# Side-chain replacements in a minibinder against acyl carrier protein

The target is an acyl carrier protein from Alteromonadales, a member of the family that carries growing acyl chains during fatty acid synthesis. Its site is mostly helical and mixes acidic, polar and hydrophobic side chains.

Target sequence: MKNMLTEVDVKQAMTDSGVTADVSNLGSEQAFSEYGLDSLDLFNLFVELEGKTGVTVPDEDLDKLKSIDDVLVYFNKS

Starting minibinder, 72 residues: SSPLEELQARLRYLADLIRRYMSFYNKKTAEKIRKIEEGDSSEAELRAIDNERERMLKTYYGLKDEYERLRQ

Structure prediction before any mutation:
């Protein structure tokens, strides 16, 4: 059975990767940059998610993942 | 999977992470150089890039230490 990544999973990964802000207020369509995350925060998040899911994000795709919704679409595509 | 296969997979994963963090570090270095050459920068912008580069190096060396520990 393939496990689908959820918004809760992404927010947990943000915390696990070192984000200290309260992520409960981050809207799933809200840009990470509007929430104050810098490029390293996002890189660390994506590394954390790759470890959890086995899905790799190529360097050229990193700039395309700007919100939780973008992450969910990317990591859950078959 | 066997304990040996799991160890080898972890080493490959760490090696891949090490390369990716260095690649990201090099990208930020190039960004800093470009901003300086173009005059398109403030002290705060350059400091922010340096702070990211420093955090990247700490992670990079931590991963290298773990890789070497596991490789023996």
């Amino acid at each position: 059975m393939k496990n689908m990544l959820t918004e809760v999973d992404v927010k947990q990964a943000m915390t696990d990767s070192g984000v200290t802000a309260d992520v409960s207020n981050l809207g799933s369509e809200q840009a990470f940059s509007e929430y104050g995350l810098d490029s390293l925060d996002l890189f660390n998040l994506f590394v954390e998610l790759e470890g959890k899911t086995g899905v790799t994000v190529p360097d050229e795709d990193l700039d395309k993942l700007k919100s939780i919704d973008d992450v969910l679409v990317y990591f859950n595509k078959s | 999977s066997s304990p040996l296969e799991e160890l080898q997979a972890r080493l490959r994963y760490l090696a891949d992470l090490i390369r990716r963090y260095m690649s990201f570090y090099n990208k930020k270095t190039a960004e800093k150089i470009r901003k300086i050459e173009e005059g398109d920068s403030s002290e705060a912008e350059l400091r922010a890039i340096d702070n990211e580069r420093e955090r990247m190096l700490k992670t990079y060396y931590g991963l290298k230490d773990e890789y070497e520990r596991l490789r023996q």

On the target, the site comprises loop residue D38 and helical residues S39, L40, D41, F43, N44, V47, E50 and D59. The starting binder meets it with L17, R20, Y21 and F24 on helix 1 and E52, R55 and M56 on helix 2.

Every complex here is a computed model, and every outcome is a prediction drawn from those models rather than a measurement. Each variant is built on and compared with the template, meaning the best design so far.

## R55Y

What happens when tyrosine replaces arginine at binder position 55? Predicted affinity decreases, and the starting design remains the template. From helix 2, R55 forms salt bridges with target D38 and D41 and rests against L40. Tyrosine has no positive charge to offer the aspartates, a likely reason for the drop, although the variant cannot be placed reliably enough to read its contacts.

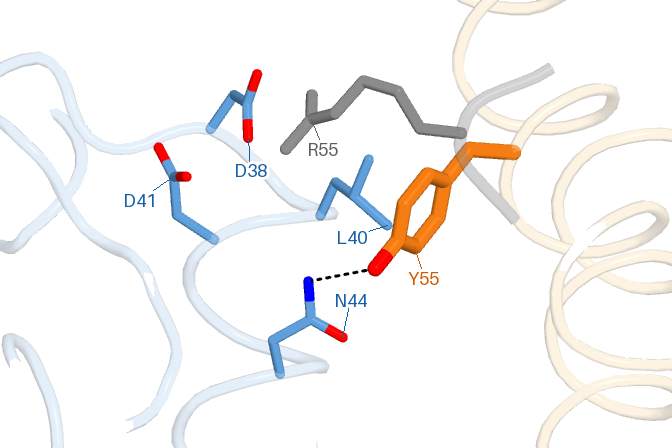
R55Y, with the old side chain in gray, the new one in orange and target D38, L40, D41 and N44 in blue. These views use one predicted model apiece and draw its polar contacts as dashes; the text counts only contacts that most of the models share.

## S23K

How does lysine compare with serine at position 23 of helix 1? S23K ranks higher and becomes the template. Serine only grazes target D59, whereas lysine lies against it and forms a salt bridge. The longer, positively charged side chain appears to make use of a carboxylate that serine leaves largely unengaged.

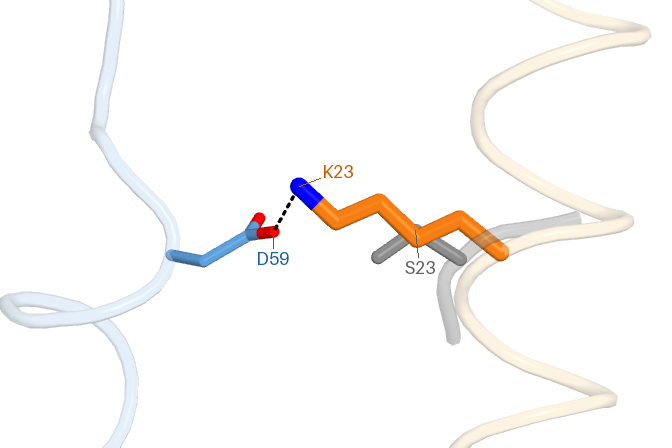
S23K beside target D59.

## S2N+P3E+E52I

What follows when S2N and P3E, near the binder's N terminus, accompany E52I on helix 2? The modelled interface improves, and all three replacements are carried forward. Positions 2 and 3 have no lasting target contact before or after. E52 hydrogen-bonds to target S39, including its backbone, but also holds a negative charge close to target D38. Isoleucine gives up the hydrogen bonds and stays against D38 without that charge. Relief of repulsion is a plausible explanation, though this variant alone cannot separate the three replacements.

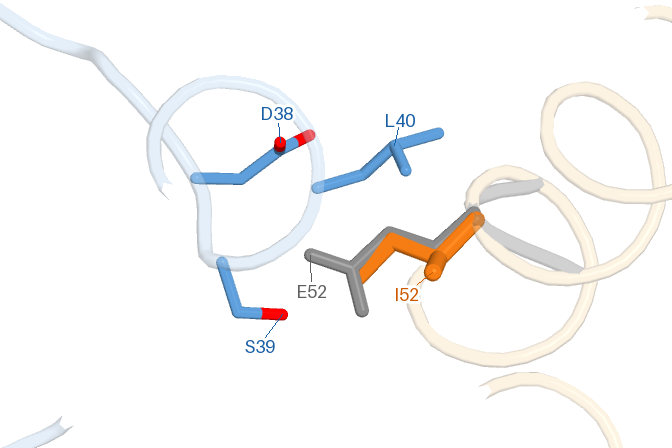
E52I with target D38, S39 and L40.

## R20N

What does asparagine do in place of arginine at position 20? R20N is expected to reduce affinity sharply, so the template keeps arginine. R20 reaches from helix 1 to form a salt bridge with target E50. Asparagine is neutral and much shorter, so it presumably loses that pairing, but the model gives no trustworthy arrangement for this complex.

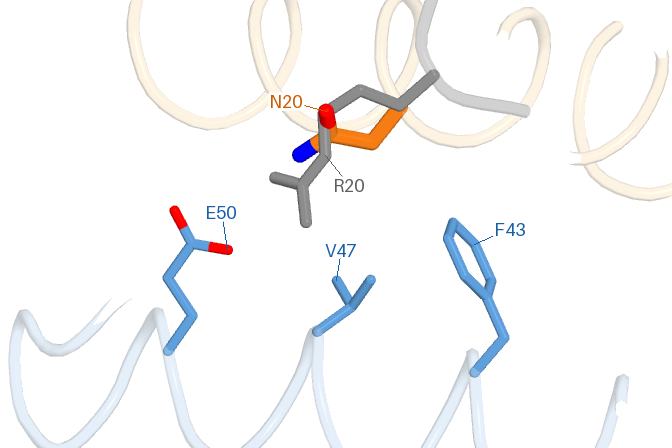
R20N near target F43, V47 and E50.

## R55T

How does threonine fare at position 55? R55T scores far below the template and is set aside. Its binding geometry is uncertain, but a short, neutral side chain cannot reproduce arginine's salt bridges to target D38 and D41. It probably also has less to offer target L40.

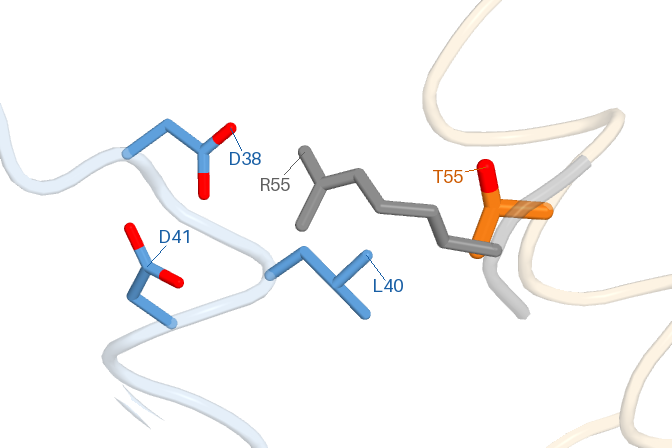
R55T with target D38, L40 and D41.

## M56A

What comes of trimming methionine to alanine at position 56 of helix 2? Predicted affinity increases greatly, and M56A joins the template. Both residues sit against target L40, so the contacts alone do not explain the gain. One possibility is that space is tight here, and a lone methyl group lets the helix settle more comfortably against the leucine.

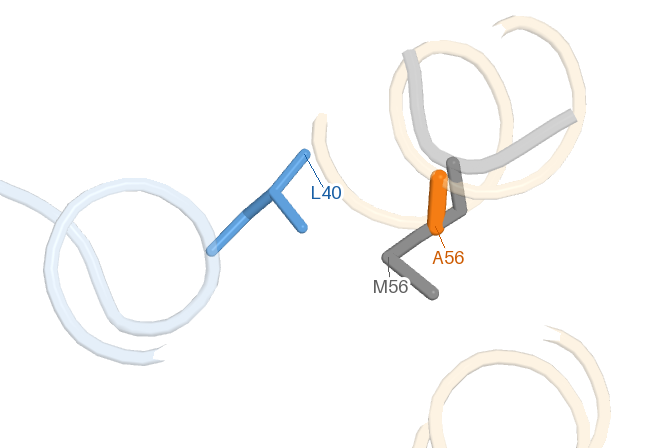
M56A next to target L40.

## Y21K+A48R+E68D

Where does Y21K on helix 1 rank when combined with A48R and E68D on helix 2? The variant ranks far lower, and none of its replacements is kept. Y21 lies against target F43 and V47 and hydrogen-bonds to N44. Lysine retains the F43 contact and the hydrogen bond but loses V47. Binder positions 48 and 68 make no consistent target contact in either form. Loss of the aromatic ring is therefore the likeliest cause, though it is not tested alone here.

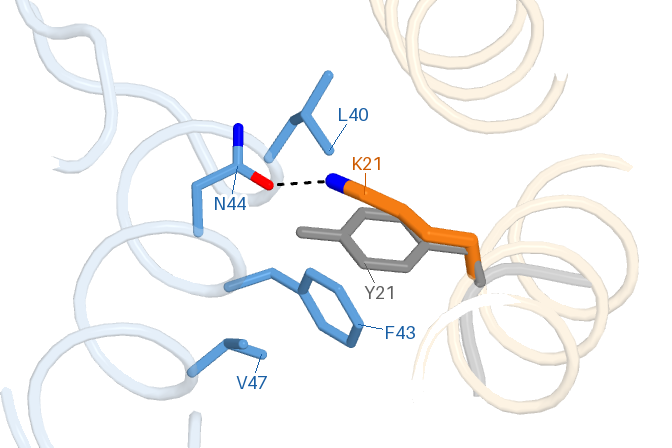
Y21K among target L40, F43, N44 and V47.

## Y13E+K23M+R55K

What is the joint effect of Y13E, K23M and R55K? The modelled interface deteriorates, and the template stands. On helix 1, E13 loses the faint contact that tyrosine has with target V47, and M23 merely brushes target D59 where lysine forms a salt bridge. On helix 2, K55 still pairs with target D38 and touches L40, but no longer pairs with D41. Binder Y21 gains a contact with target L40.

Lysine's compact amino group may be less able than arginine's broad guanidinium to span neighboring carboxylates. The lost salt bridges could account for the decline, but no single replacement can be blamed.

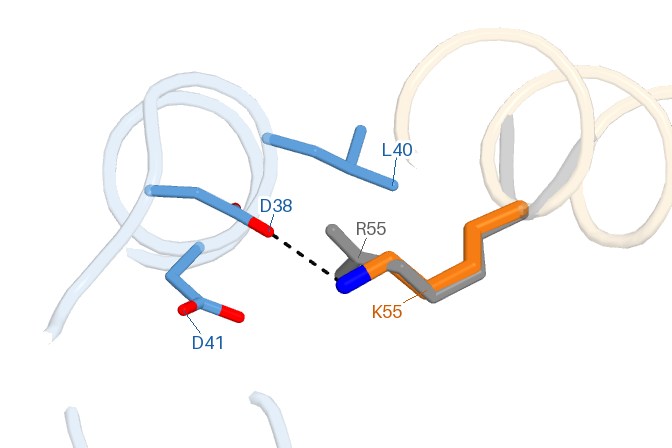
R55K with target D38, L40 and D41.

## K27P

How does the binder respond to proline at position 27? K27P scores below the template and is dropped. K27, on helix 1, has only a marginal contact with target D59, and proline has no stable target contact. Proline also lacks the backbone amide hydrogen used in helical bonding, so it may disturb the helix. Removing a positive charge near D59 could contribute too.

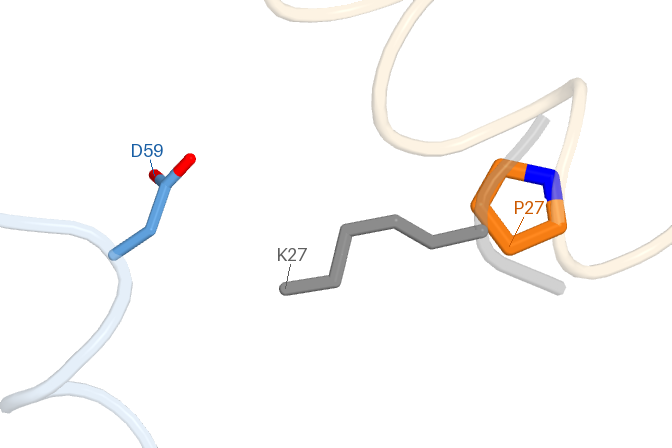
K27P near target D59.

## E3P

Does returning position 3 to proline matter? With E3P, predicted affinity is essentially unchanged, and the template keeps E3. Neither residue engages the target from this spot at the start of helix 1, which suggests that P3E adds little to S2N+P3E+E52I.

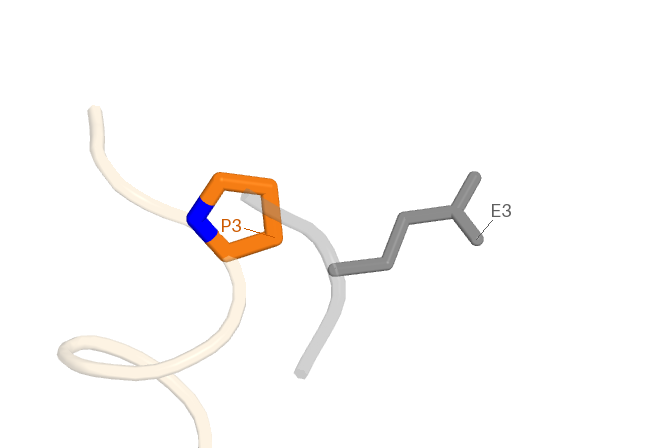
E3P, with no target residue close enough to be drawn.

## A56L

What if position 56 carries leucine instead of alanine? Predicted affinity decreases steeply with A56L, so alanine stays. Both side chains touch target L40, and the contacts again leave the difference unexplained. Yet leucine and methionine are both hydrophobic, and each ranks far below alanine, which points to a size limit. Extra nonpolar bulk helps only where there is room for it.

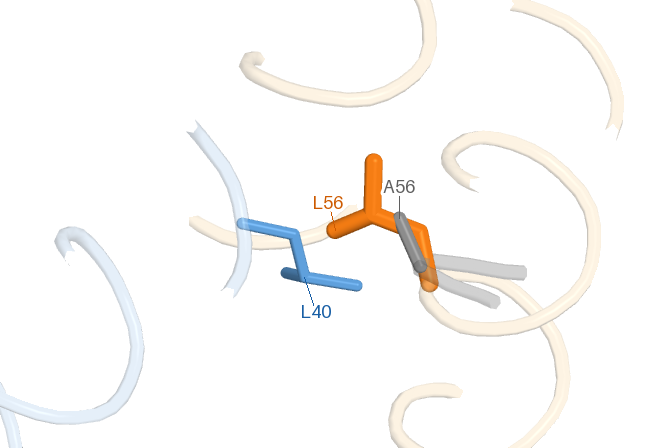
A56L next to target L40.

## Y13A+R20Y+A56R

How do Y13A, R20Y and A56R perform together? They are expected to reduce affinity greatly and are not adopted. In the template, Y13 skims target V47, R20 pairs with target E50, and A56 sits against target L40. The variant has no dependable placement, so its contacts are unknown. Losing the charge at position 20 and crowding position 56 are both plausible causes, and their shares cannot be separated.

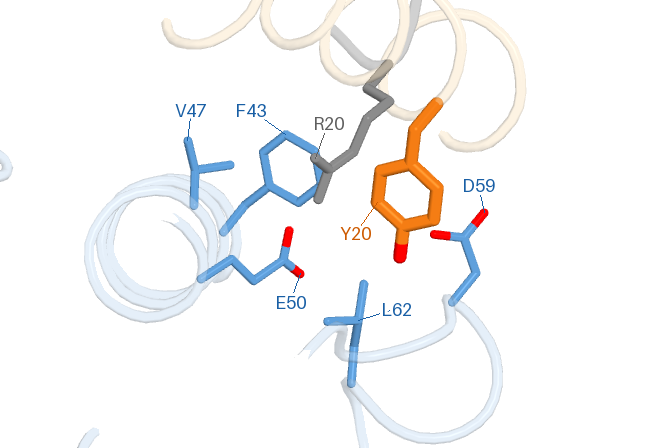
R20Y, with the variant laid onto the template's pose near target F43, V47, E50, D59 and L62.

## Y21K+F24M+I52V

What results from combining Y21K, F24M and I52V? This variant scores far below the template, which is retained. Template residue Y21 contacts target F43, V47 and N44, while F24, a helical turn away, covers target S39, L40 and F43. I52 leans on target D38. The replacements remove both aromatic rings and shorten the isoleucine, which probably erodes the packing around target F43. The model settles on no convincing complex, however, and the individual effects remain unresolved.

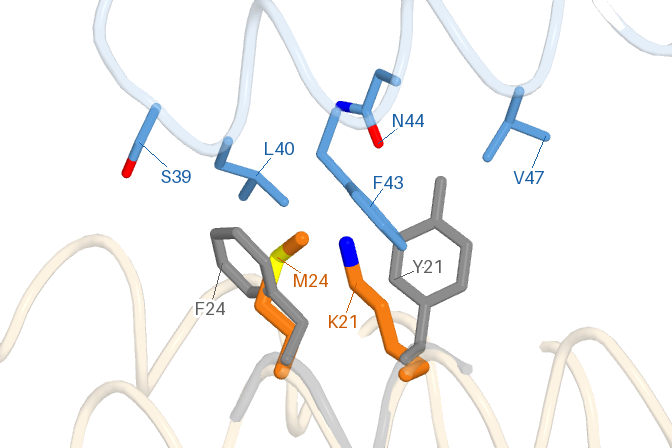
Y21K+F24M, with the variant laid onto the template's pose beside target S39, L40, F43, N44 and V47.

## R20W

How does tryptophan compare with arginine at position 20? The modelled interface deteriorates markedly, and R20W is left behind. Tryptophan still reaches target E50, but simply rests against it where arginine forms a salt bridge. Since both small and large neutral residues rank far lower here, charge pairing appears to matter more than filling the space.

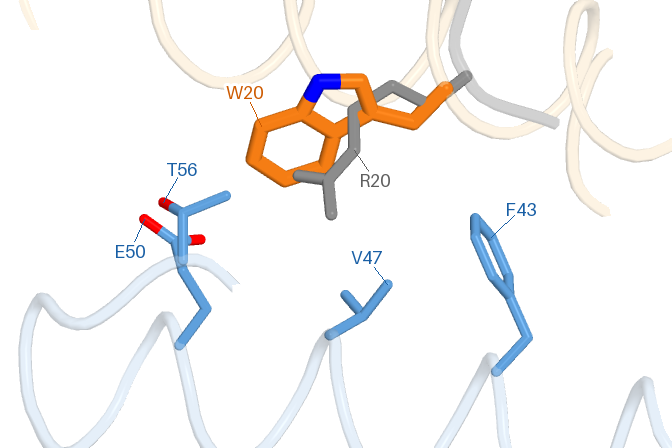
R20W with target F43, V47, E50 and T56.

## N2S

What does restoring serine at position 2 do? N2S ranks about level with the template, which keeps N2. This loop position has no persistent target contact with either residue. Because undoing S2N or P3E individually makes little difference, E52I is the probable source of the gain from S2N+P3E+E52I.

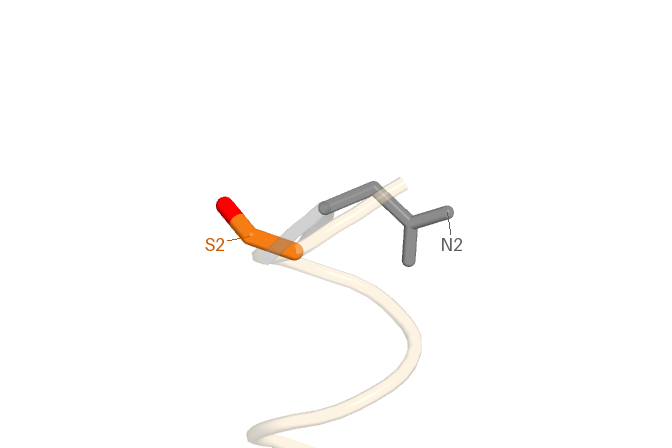
N2S, with the old binder laid onto the new pose and no target residue near enough to be drawn.

## S41E

What is the effect of glutamate at binder position 41? S41E leaves predicted affinity about the same and is not carried forward. Neither serine nor glutamate makes a sustained target contact from this loop, so the added negative charge is presumably too far from the site's acidic residues to matter.

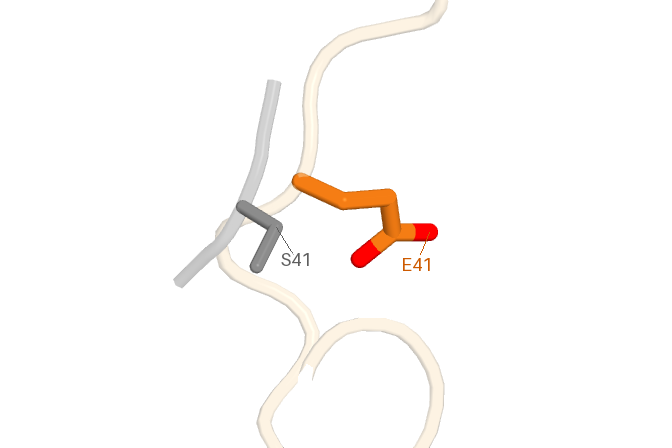
Binder replacement S41E, with no target residue close enough to appear.

## Y21Q

How does glutamine fare in place of tyrosine at position 21? Y21Q ranks far lower, so tyrosine remains. Glutamine could in principle hydrogen-bond to target N44 as tyrosine does, but it has no ring to lay against target F43 and V47. Its actual contacts cannot be read because the modelled complex is too uncertain. Together with the variants containing Y21K, the result suggests that hydrogen bonding is not enough here without the ring's packing.

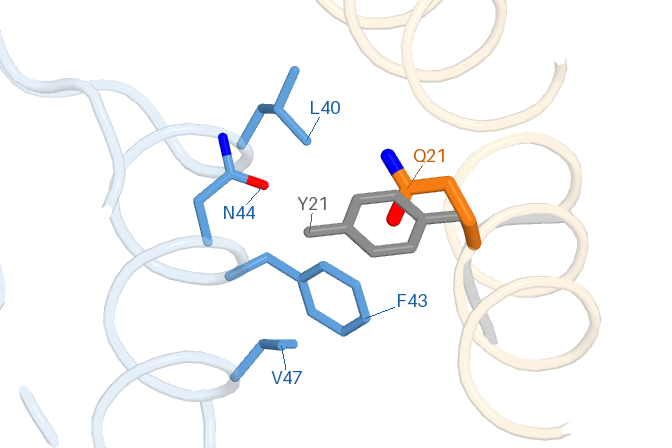
Y21Q, with the variant laid onto the template's pose among target L40, F43, N44 and V47.

## S2N+P3E+S23K+E52I+M56A

The best design of the series carries these five replacements. It ranks far higher than the starting design, and its interface is predicted with confidence.

Final sequence: SNELEELQARLRYLADLIRRYMKFYNKKTAEKIRKIEEGDSSEAELRAIDNIRERALKTYYGLKDEYERLRQ

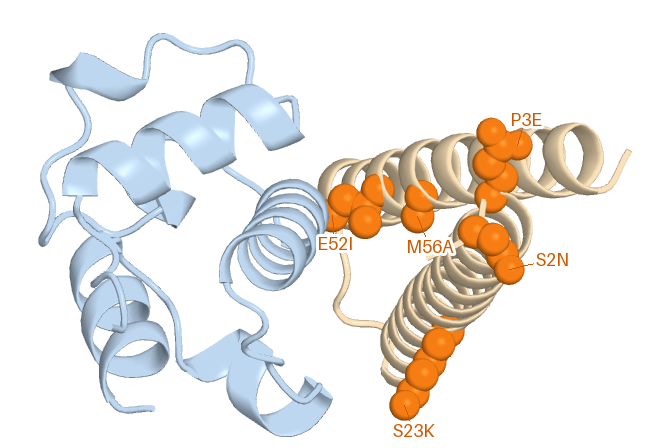
The whole final complex, with the target in pale blue, the binder in pale orange and the side chains that differ from the start as orange spheres.

## What this target wants from a binder

The predictions favor positive side chains facing the target's carboxylates: R20 for target E50, K23 for target D59, and R55 for both target D38 and D41. They also favor aromatic packing, with Y21 against target F43 and V47 while it hydrogen-bonds to N44. F24 covers target S39, L40 and F43, although its contribution is never isolated. In the final model, L17 also touches target V47 and K28 hydrogen-bonds to target S39, but neither position is varied.

On helix 2, the predictions favor a small residue, alanine, at position 56 against target L40. They also appear to prefer uncharged isoleucine to glutamate at position 52, beside target D38.

The models argue against neutral residues at binder positions 20 and 55, flexible polar residues at 21, bulk at 56, proline at 27 and, probably, negative charge at 52. The replacements tried at binder positions 2, 3 and 41, away from the interface, make little predicted difference.